A lysine on a short loop between two strands is the landmark of this site on the glycine cleavage system H protein. In the natural protein, it carries the lipoyl group that shuttles reaction intermediates between enzymes.

Target sequence: MEENTMSETRYTTDHEWARSEEDGIATIGITEFAQEQLGDIVFVDLPETGSIFDAGEEIAVIESVKAAAELNTPLTGEIVEVNEELADSPELVNESPTDEGWFCKIQMSELSEFDALMDEQQYEDYTSNLE

Starting binder, a 124-residue nanobody: QVQLQESGGGLVQPGGSLRLSCAASLFTLGFFAMSWVRQAPGEGREWVSDIRPFGGRTFYADSVKGRFTIARDNVKNTLYLLMDSLKSDDTAVYYCARLSWVPEIGRWVVPEHWGQGTQVTVSS

Predicted starting complex, target first:
């Protein structure tokens, strides 16, 4: 019997990715394109577990050799997990932005927000036009 | 060669509105703090507004709070300054700038290089 898990990644024009997991949870991070543009990540400040955010609110701070930025959540919900490894190893965001370099997991309270985000092809088209 | 091209200036009566545009090329605007700065005749440059990277926070000089709005369109790679309730004191050449992050002091710094600017004249 095949695993009945749907895993889908969506993207924002601010270069965040969100991956749907089970039970309405999404994992959030920044894209490969974003980490290339930002350069070496030296610091990540993550939200507190249990915090609740509306879509568009600041959930993290990223600092690289070239930039410091506030990352906003694309999704409304409660933070249920944060990637504690980024405190000691922020370079994971550069080395593995869509896998080991994830930032946090959010319990979505408005699932339609996820469906409104760009799929992979739309994001690829979007970034190719930025060249 | 980072390029910024301002447009949308013009002559407007007091109380009027304008929207300034700043088209960015050769870099992705959303990864950098961006700024509007203005320079009135015979004056030094005056900071107007900043926007932080991503969908970041906005900041405004006291002289323009409540009247001006900085905005970014990542799809068009363009920065905007929406100016309402214009006053004669707003007459200036307006420049957009990409700020440079200086990690050693933890600040975004305004570079010396600017675009050509766009003239805004508020005159009755």
């Amino acid at each position: 019997m095949e695993e009945n898990t749907m895993s889908e990644t969506r993207y924002t024009t601010d270069h965040e990715w969100a991956r749907s997991e089970e039970d309405g949870i999404a994992t959030i991070g920044i894209t490969e394109f974003a980490q290339e543009q930002l350069g070496d990540i030296v610091f990540v400040d993550l939200p507190e577990t249990g915090s609740i955010f509306d879509a568009g609110e600041e959930i993290a701070v990223i600092e690289s050799v070239k930039a410091a930025a506030e990352l906003n959540t694309p999704l409304t919900g409660e933070i249920v997990e944060v990637n504690e490894e980024l405190a000691d190893s922020p370079e994971l965001v550069n080395e593995s932005p869509t896998d080991e370099g994830w930032f946090c997991k959010i319990q979505m309270s408005e699932l339609s927000e996820f469906d409104a985000l760009m799929d992979e092809q739309q994001y690829e088209d979007y970034t190719s036009n930025l060249e | 060669q980072v390029q910024l091209q301002e447009s949308g200036g013009g002559l407007v009566q007091p109380g009027g509105s304008l929207r300034l545009s700043c088209a960015a090329s050769l870099f992705t605007l959303g990864f950098f703090a961006m700024s509007w700065v203005r320079q009135a005749p015979g004056e030094g440059r005056e900071w107007v507004s900043d926007i932080r990277p991503f969908g970041g926070r906005t900041f405004y000089a006291d002289s323009v709070k409540g009247r001006f709005t900085i905005a970014r369109d990542n799809v068009k790679n363009t920065l905007y300054l929406l100016m309402d309730s214009l006053k004669s004191d707003d007459t200036a050449v307006y420049y957009c700038a990409r700020l440079s992050w200086v990690p050693e002091i933890g600040r975004w710094v305004v570079p010396e290089h600017w675009g050509q600017g766009t003239q805004v004249t508020v005159s009755s």

Numbering is sequential along each chain and follows no antibody scheme. All structures and binding changes here were computed predictions, and none was measured.

In the starting model, the binder's CDR3 lay against that lysine, Lys66, and its neighbours Ala67 and Ala68. CDR1 met the target helix spanning Phe33 to Leu38, while CDR2 covered the strand from Ala69 to Asn72. Each step made one mutation in the parent, meaning the best design up to that point.

## Step 1: Phe31Glu

Next to the parent, the Phe31Glu variant was predicted to bind far worse. Phe31 in CDR1 had nestled among target His15, Phe33, Ala34, Gln37 and Leu38, and with glutamate there the binder could not be placed reliably. A charge was probably hard to bury against this largely nonpolar patch.

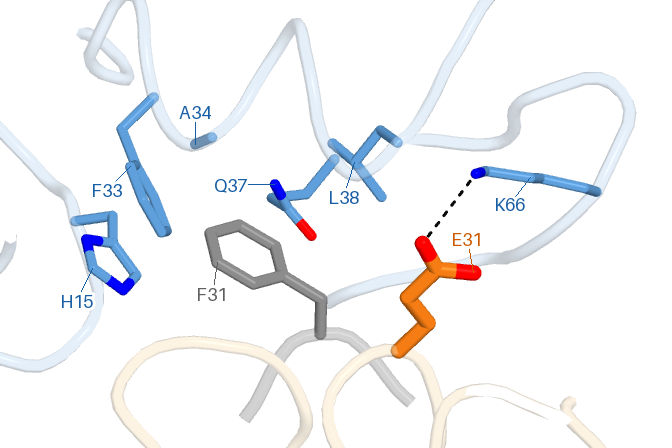
Phe31Glu, with the old side chain in gray, the new one in orange, and target residues including His15, Phe33 and Leu38 in blue. The close-ups each come from a single predicted structure, whose polar contacts are dashed; the text counts only contacts that most of the models share.

## Step 2: Trp101Ile

Introducing Trp101Ile sharply decreased the binder's predicted affinity. Trp101 in CDR3 had rested on target Lys66, Ala67 and Ala68, whereas the mutant gave no trustworthy complex. Isoleucine is also hydrophobic, so the loss suggested that this stretch needed the broad, flat face of the indole.

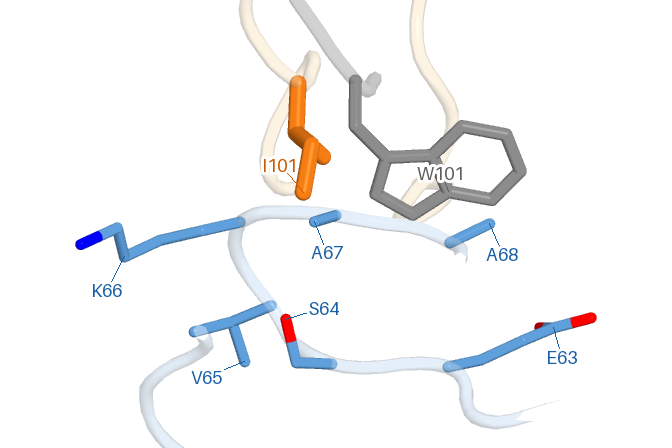
Trp101Ile beside the target segment from Glu63 to Ala68.

## Step 3: Arg52His

The Arg52His mutant looked like a large improvement in the model. Arg52 in CDR2 had only grazed target Glu70, but histidine lay against it and formed a hydrogen bond. Elsewhere, binder Arg57 gained a salt bridge to target Glu58, and binder Asn74 lost its hydrogen bond to target Asp14. The compact ring may have let CDR2 settle closer to the strand. This variant became the parent.

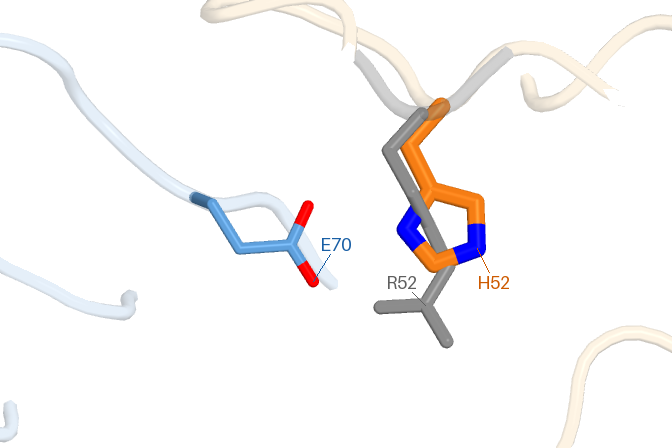
Arg52His next to target Glu70.

## Step 4: Phe54Asn

Compared with the parent, the Phe54Asn variant was expected to bind much more weakly. Phe54 in CDR2 had occupied a hydrophobic patch formed by target Ala34, Leu38, Ile62, Ala69 and Leu71. Asparagine left the binder without a convincing placement, presumably because those side chains offered its amide nothing to replace water.

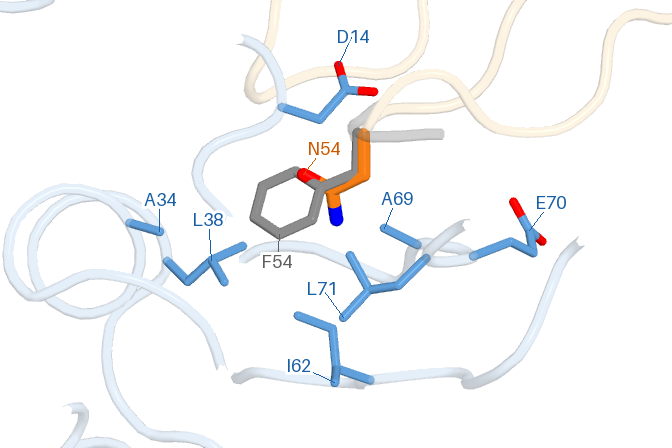
Phe54Asn, overlaid on the parent's pose, among target residues including Leu38, Ile62, Ala69 and Leu71.

## Step 5: Thr28Asn

Putting Thr28Asn into the binder increased its computed affinity. Both the old and new CDR1 side chains merely brushed target Gln37 and Leu130, so the contacts did not explain the gain. The mutation was carried forward with Arg52His.

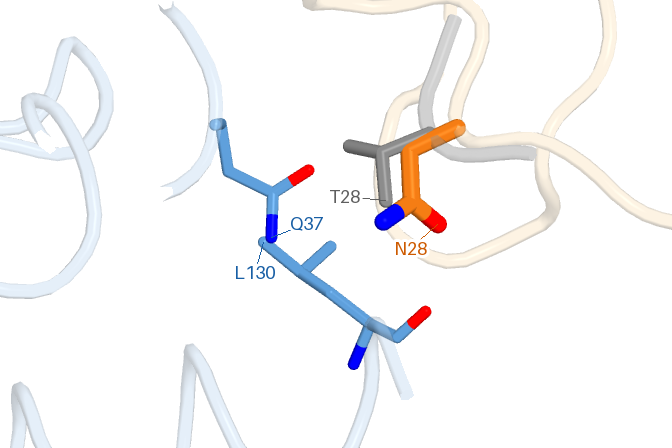
Thr28Asn near target Gln37 and Leu130.

## Step 6: His52Arg

The His52Arg reversion came out as a large predicted setback. The hydrogen bond and packing with target Glu70 dwindled to a glancing contact. Binder Gly55 also lost its backbone bond to Glu70, and binder Arg57 its salt bridge to target Glu58. Binder Phe54 left target Ala34 and, like Gly55, picked up a contact with target Asp14. This mirrored step 3 and supported the idea that His52 helped seat the whole loop, so histidine stayed.

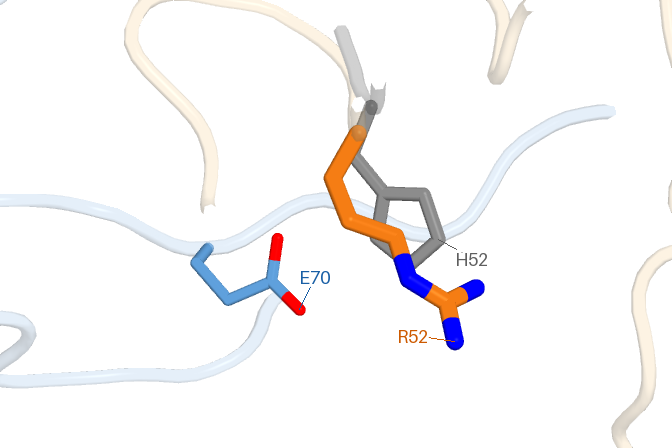
His52Arg next to target Glu70.

## Step 7: Phe31Thr

Against the parent, the Phe31Thr variant was modelled as a far weaker binder. Phenylalanine had touched target His15, Phe33, Ala34 and Gln37, while threonine reached only Gln37. A new backbone hydrogen bond from binder Arg57 to target Glu70 did not compensate. Threonine seemed too small and polar to cover the helix face.

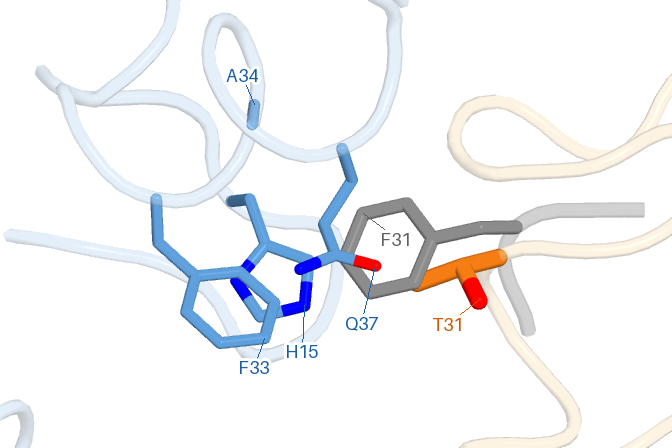
Phe31Thr with target His15, Phe33, Ala34 and Gln37.

## Step 8: Val109Pro

Introducing Val109Pro greatly lowered predicted affinity. Neither residue at this CDR3 position made lasting contact with the target, but the adjacent Trp108 lost its hydrogen bond to the backbone of target Ala68. Proline restricts the main chain and lacks an amide hydrogen, so it may have distorted the loop that presented the tryptophan.

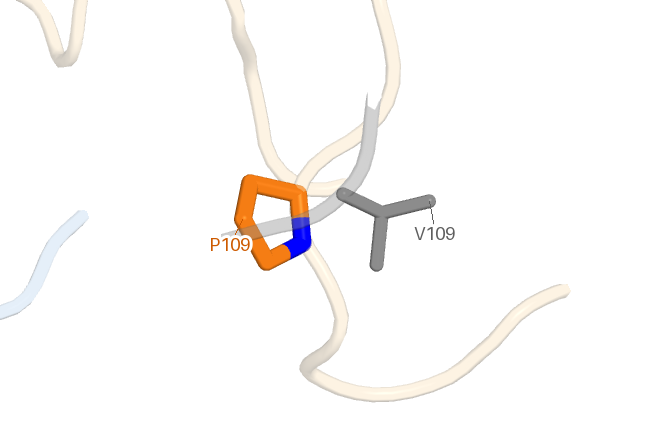
Val109Pro in the binder, with no target residue close enough to be drawn.

## Step 9: Phe54Leu

The Phe54Leu mutant looked like an improvement in the prediction. Leucine kept the contacts with target Leu38, Ala69 and Leu71 and gave up the one with Ala34. Together with step 4, this suggested that the patch needed a hydrophobic partner but no aromatic ring, although the contacts did not show why leucine did better. Leu54 joined Asn28 and His52 in the parent.

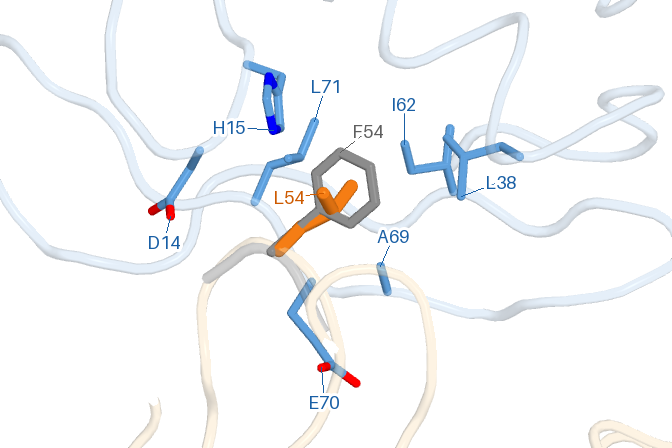
Phe54Leu among target residues including Leu38, Ile62, Ala69 and Leu71.

## Step 10: Trp101Gln

Next to the parent, the Trp101Gln variant was predicted to bind far less well. Tryptophan had spread across target Glu63, Lys66, Ala67 and Ala68 and hydrogen-bonded to the Ser64 backbone, while glutamine held no stable contact. The other loops shifted too, gaining some contacts but losing those from binder Asn28, Phe31 and Leu54 to target Gln37, Leu38 and Leu71, respectively. A hydrogen-bond donor without the ring was apparently not enough.

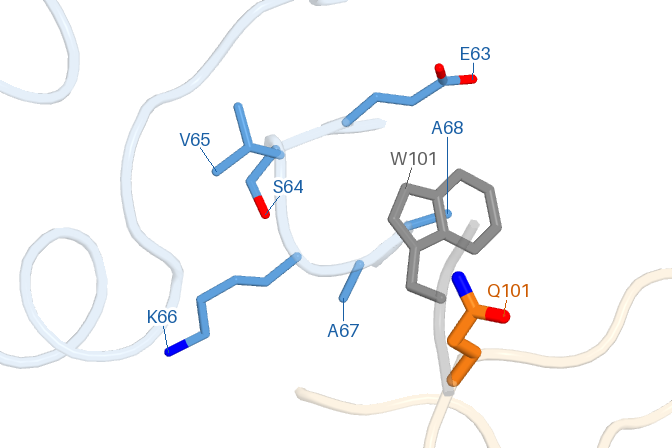
Trp101Gln beside the target segment from Glu63 to Ala68.

## Step 11: Pro53Tyr

Adding Pro53Tyr cut the binder's computed affinity steeply. Pro53 in CDR2 had sat on target Ala69. Tyrosine instead lay against target Thr12 and hydrogen-bonded to Asp14, with the binder docked differently. The large ring probably could not fit in the original arrangement.

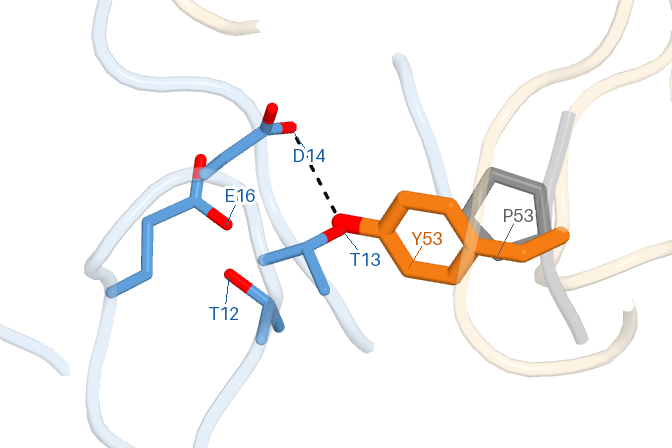
Pro53Tyr, with the parent overlaid on the new pose, near target Thr12, Thr13, Asp14 and Glu16.

## Step 12: Gly55Arg

In the model, the Gly55Arg mutant was a move backward. The backbone of Gly55 in CDR2 had hydrogen-bonded to target Asn72 and the main chain of Glu70, whereas arginine only skimmed target Asp14, Gly56 and Asn72. Binder Leu54 also lost target Leu71, and binder Trp108 its bond to target Ala68. Having no side chain likely let glycine approach the strand closely.

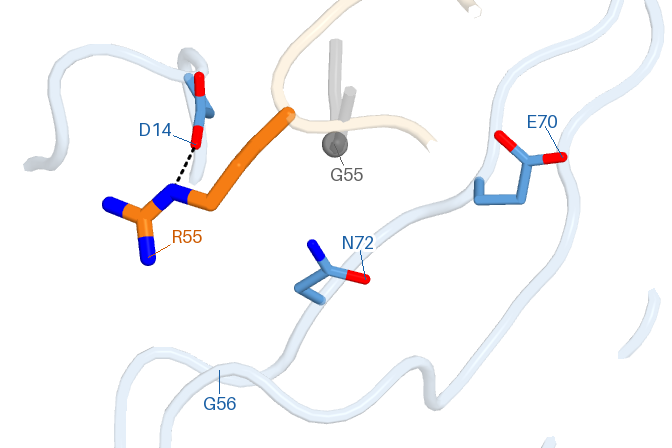
Gly55Arg with target Asp14, Gly56, Glu70 and Asn72.

## Step 13: Pro53Phe

Relative to the parent, the Pro53Phe variant was expected to bind far worse. Where proline had rested on target Ala69, phenylalanine yielded no dependable complex. This pointed away from the tyrosine hydroxyl as the trouble in step 11, and toward bulk or the loss of proline itself.

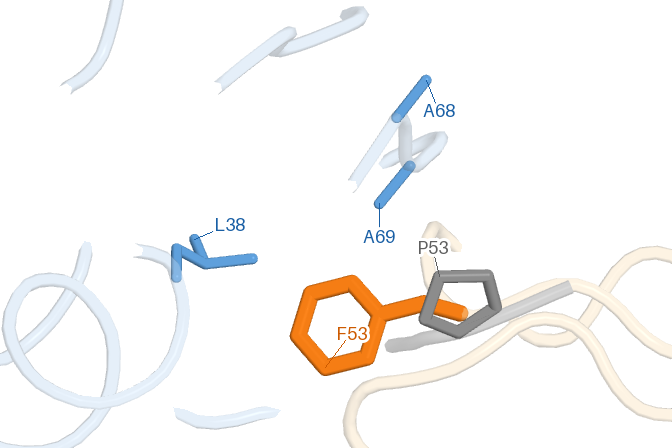
Pro53Phe, overlaid on the parent's pose, beside target Leu38, Ala68 and Ala69.

## Step 14: Phe31Trp

Introducing Phe31Trp decreased predicted affinity. Like phenylalanine, tryptophan contacted target His15, Phe33, Ala34, Gln37 and Leu38, but binder Asn28 lost its hydrogen bond to Gln37. The penalty was milder than with glutamate or threonine, consistent with a patch that suited an aromatic ring but had limited room for a larger one.

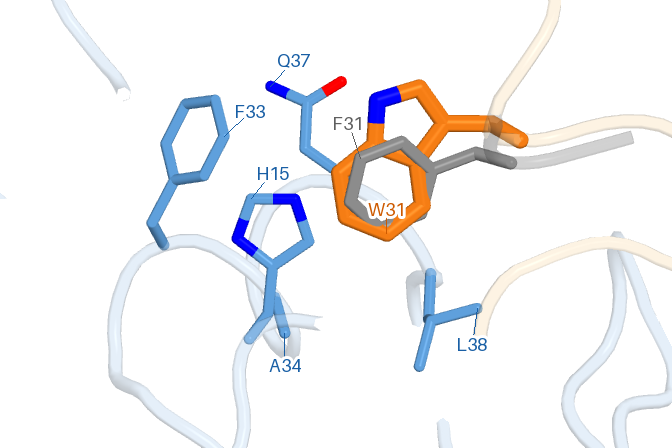
Phe31Trp with target His15, Phe33, Ala34, Gln37 and Leu38.

## Step 15: Pro53Leu

The Pro53Leu mutant looked like a major loss in computed binding. Leucine still touched target Ala69, yet binder Asn28 lost its bond to target Gln37, and binder Leu54 its contact with target Leu71. Every replacement tried here was larger than proline and freed the backbone, so either size or loop shape could have been responsible.

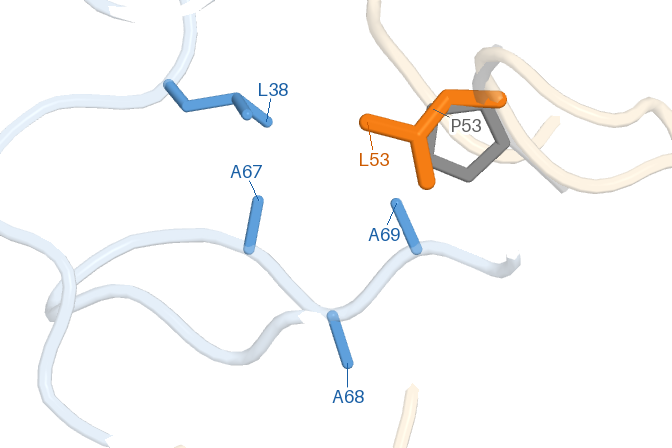
Pro53Leu beside target Leu38, Ala67, Ala68 and Ala69.

## Step 16: Phe31Gln

Set beside the parent, the Phe31Gln variant was predicted to bind much more poorly. Without the ring against target His15 and the helix from Phe33 to Leu38, no reliable binding arrangement emerged. Since glutamine is neutral, charge alone was unlikely to explain step 1, and lost nonpolar packing was the more plausible common cause.

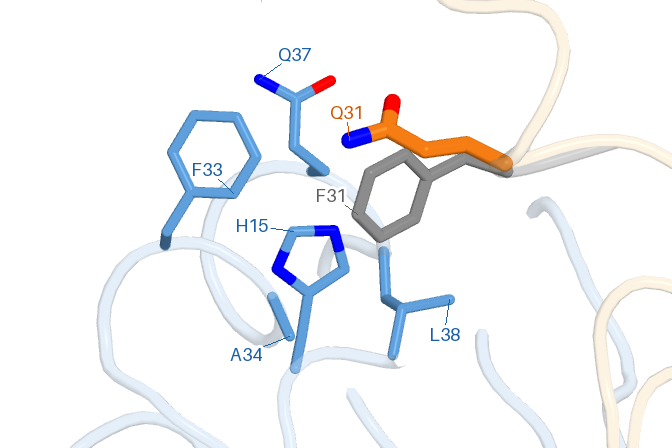
Phe31Gln with target His15, Phe33, Ala34, Gln37 and Leu38.

## The resulting design

The best design was Thr28Asn/Arg52His/Phe54Leu. It was predicted to bind far better than the start, with a confidently modelled interface.

Final sequence: QVQLQESGGGLVQPGGSLRLSCAASLFNLGFFAMSWVRQAPGEGREWVSDIHPLGGRTFYADSVKGRFTIARDNVKNTLYLLMDSLKSDDTAVYYCARLSWVPEIGRWVVPEHWGQGTQVTVSS

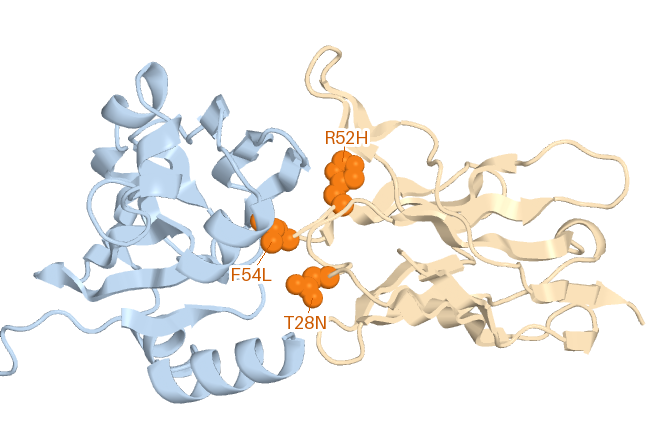
The whole final complex, with the target in pale blue, the binder in pale orange and the Thr28Asn/Arg52His/Phe54Leu side chains as orange spheres.

## What the predictions favored

The predictions favored aromatic anchors in CDR1 and CDR3. Binder Phe31 suited the target helix and His15 better than either polar residues or the larger tryptophan. Binder Trp101 covered the target's Lys66 loop, where neither isoleucine nor glutamine could stand in. Trp108 lay alongside it on target Ala67 and Ala68, though it was never mutated.

Along the target strand, the preference was for a compact CDR2. His52 bonded to target Glu70, Pro53 sat on target Ala69, and Gly55 offered its backbone to target Glu70 and Asn72. Position 54 needed a hydrophobic side chain against target Leu38, Ala69 and Leu71, with leucine the best tried. At the CDR1 rim, asparagine was preferred to threonine at position 28 and bonded to target Gln37 in the final model.

The models argued against polar residues at binder positions 31, 54 and 101, bulky replacements for Pro53, and proline at 109. They also disfavored arginine at 52 or 55 despite the acidic target residues nearby, where close fit appeared to matter more than opposite charge.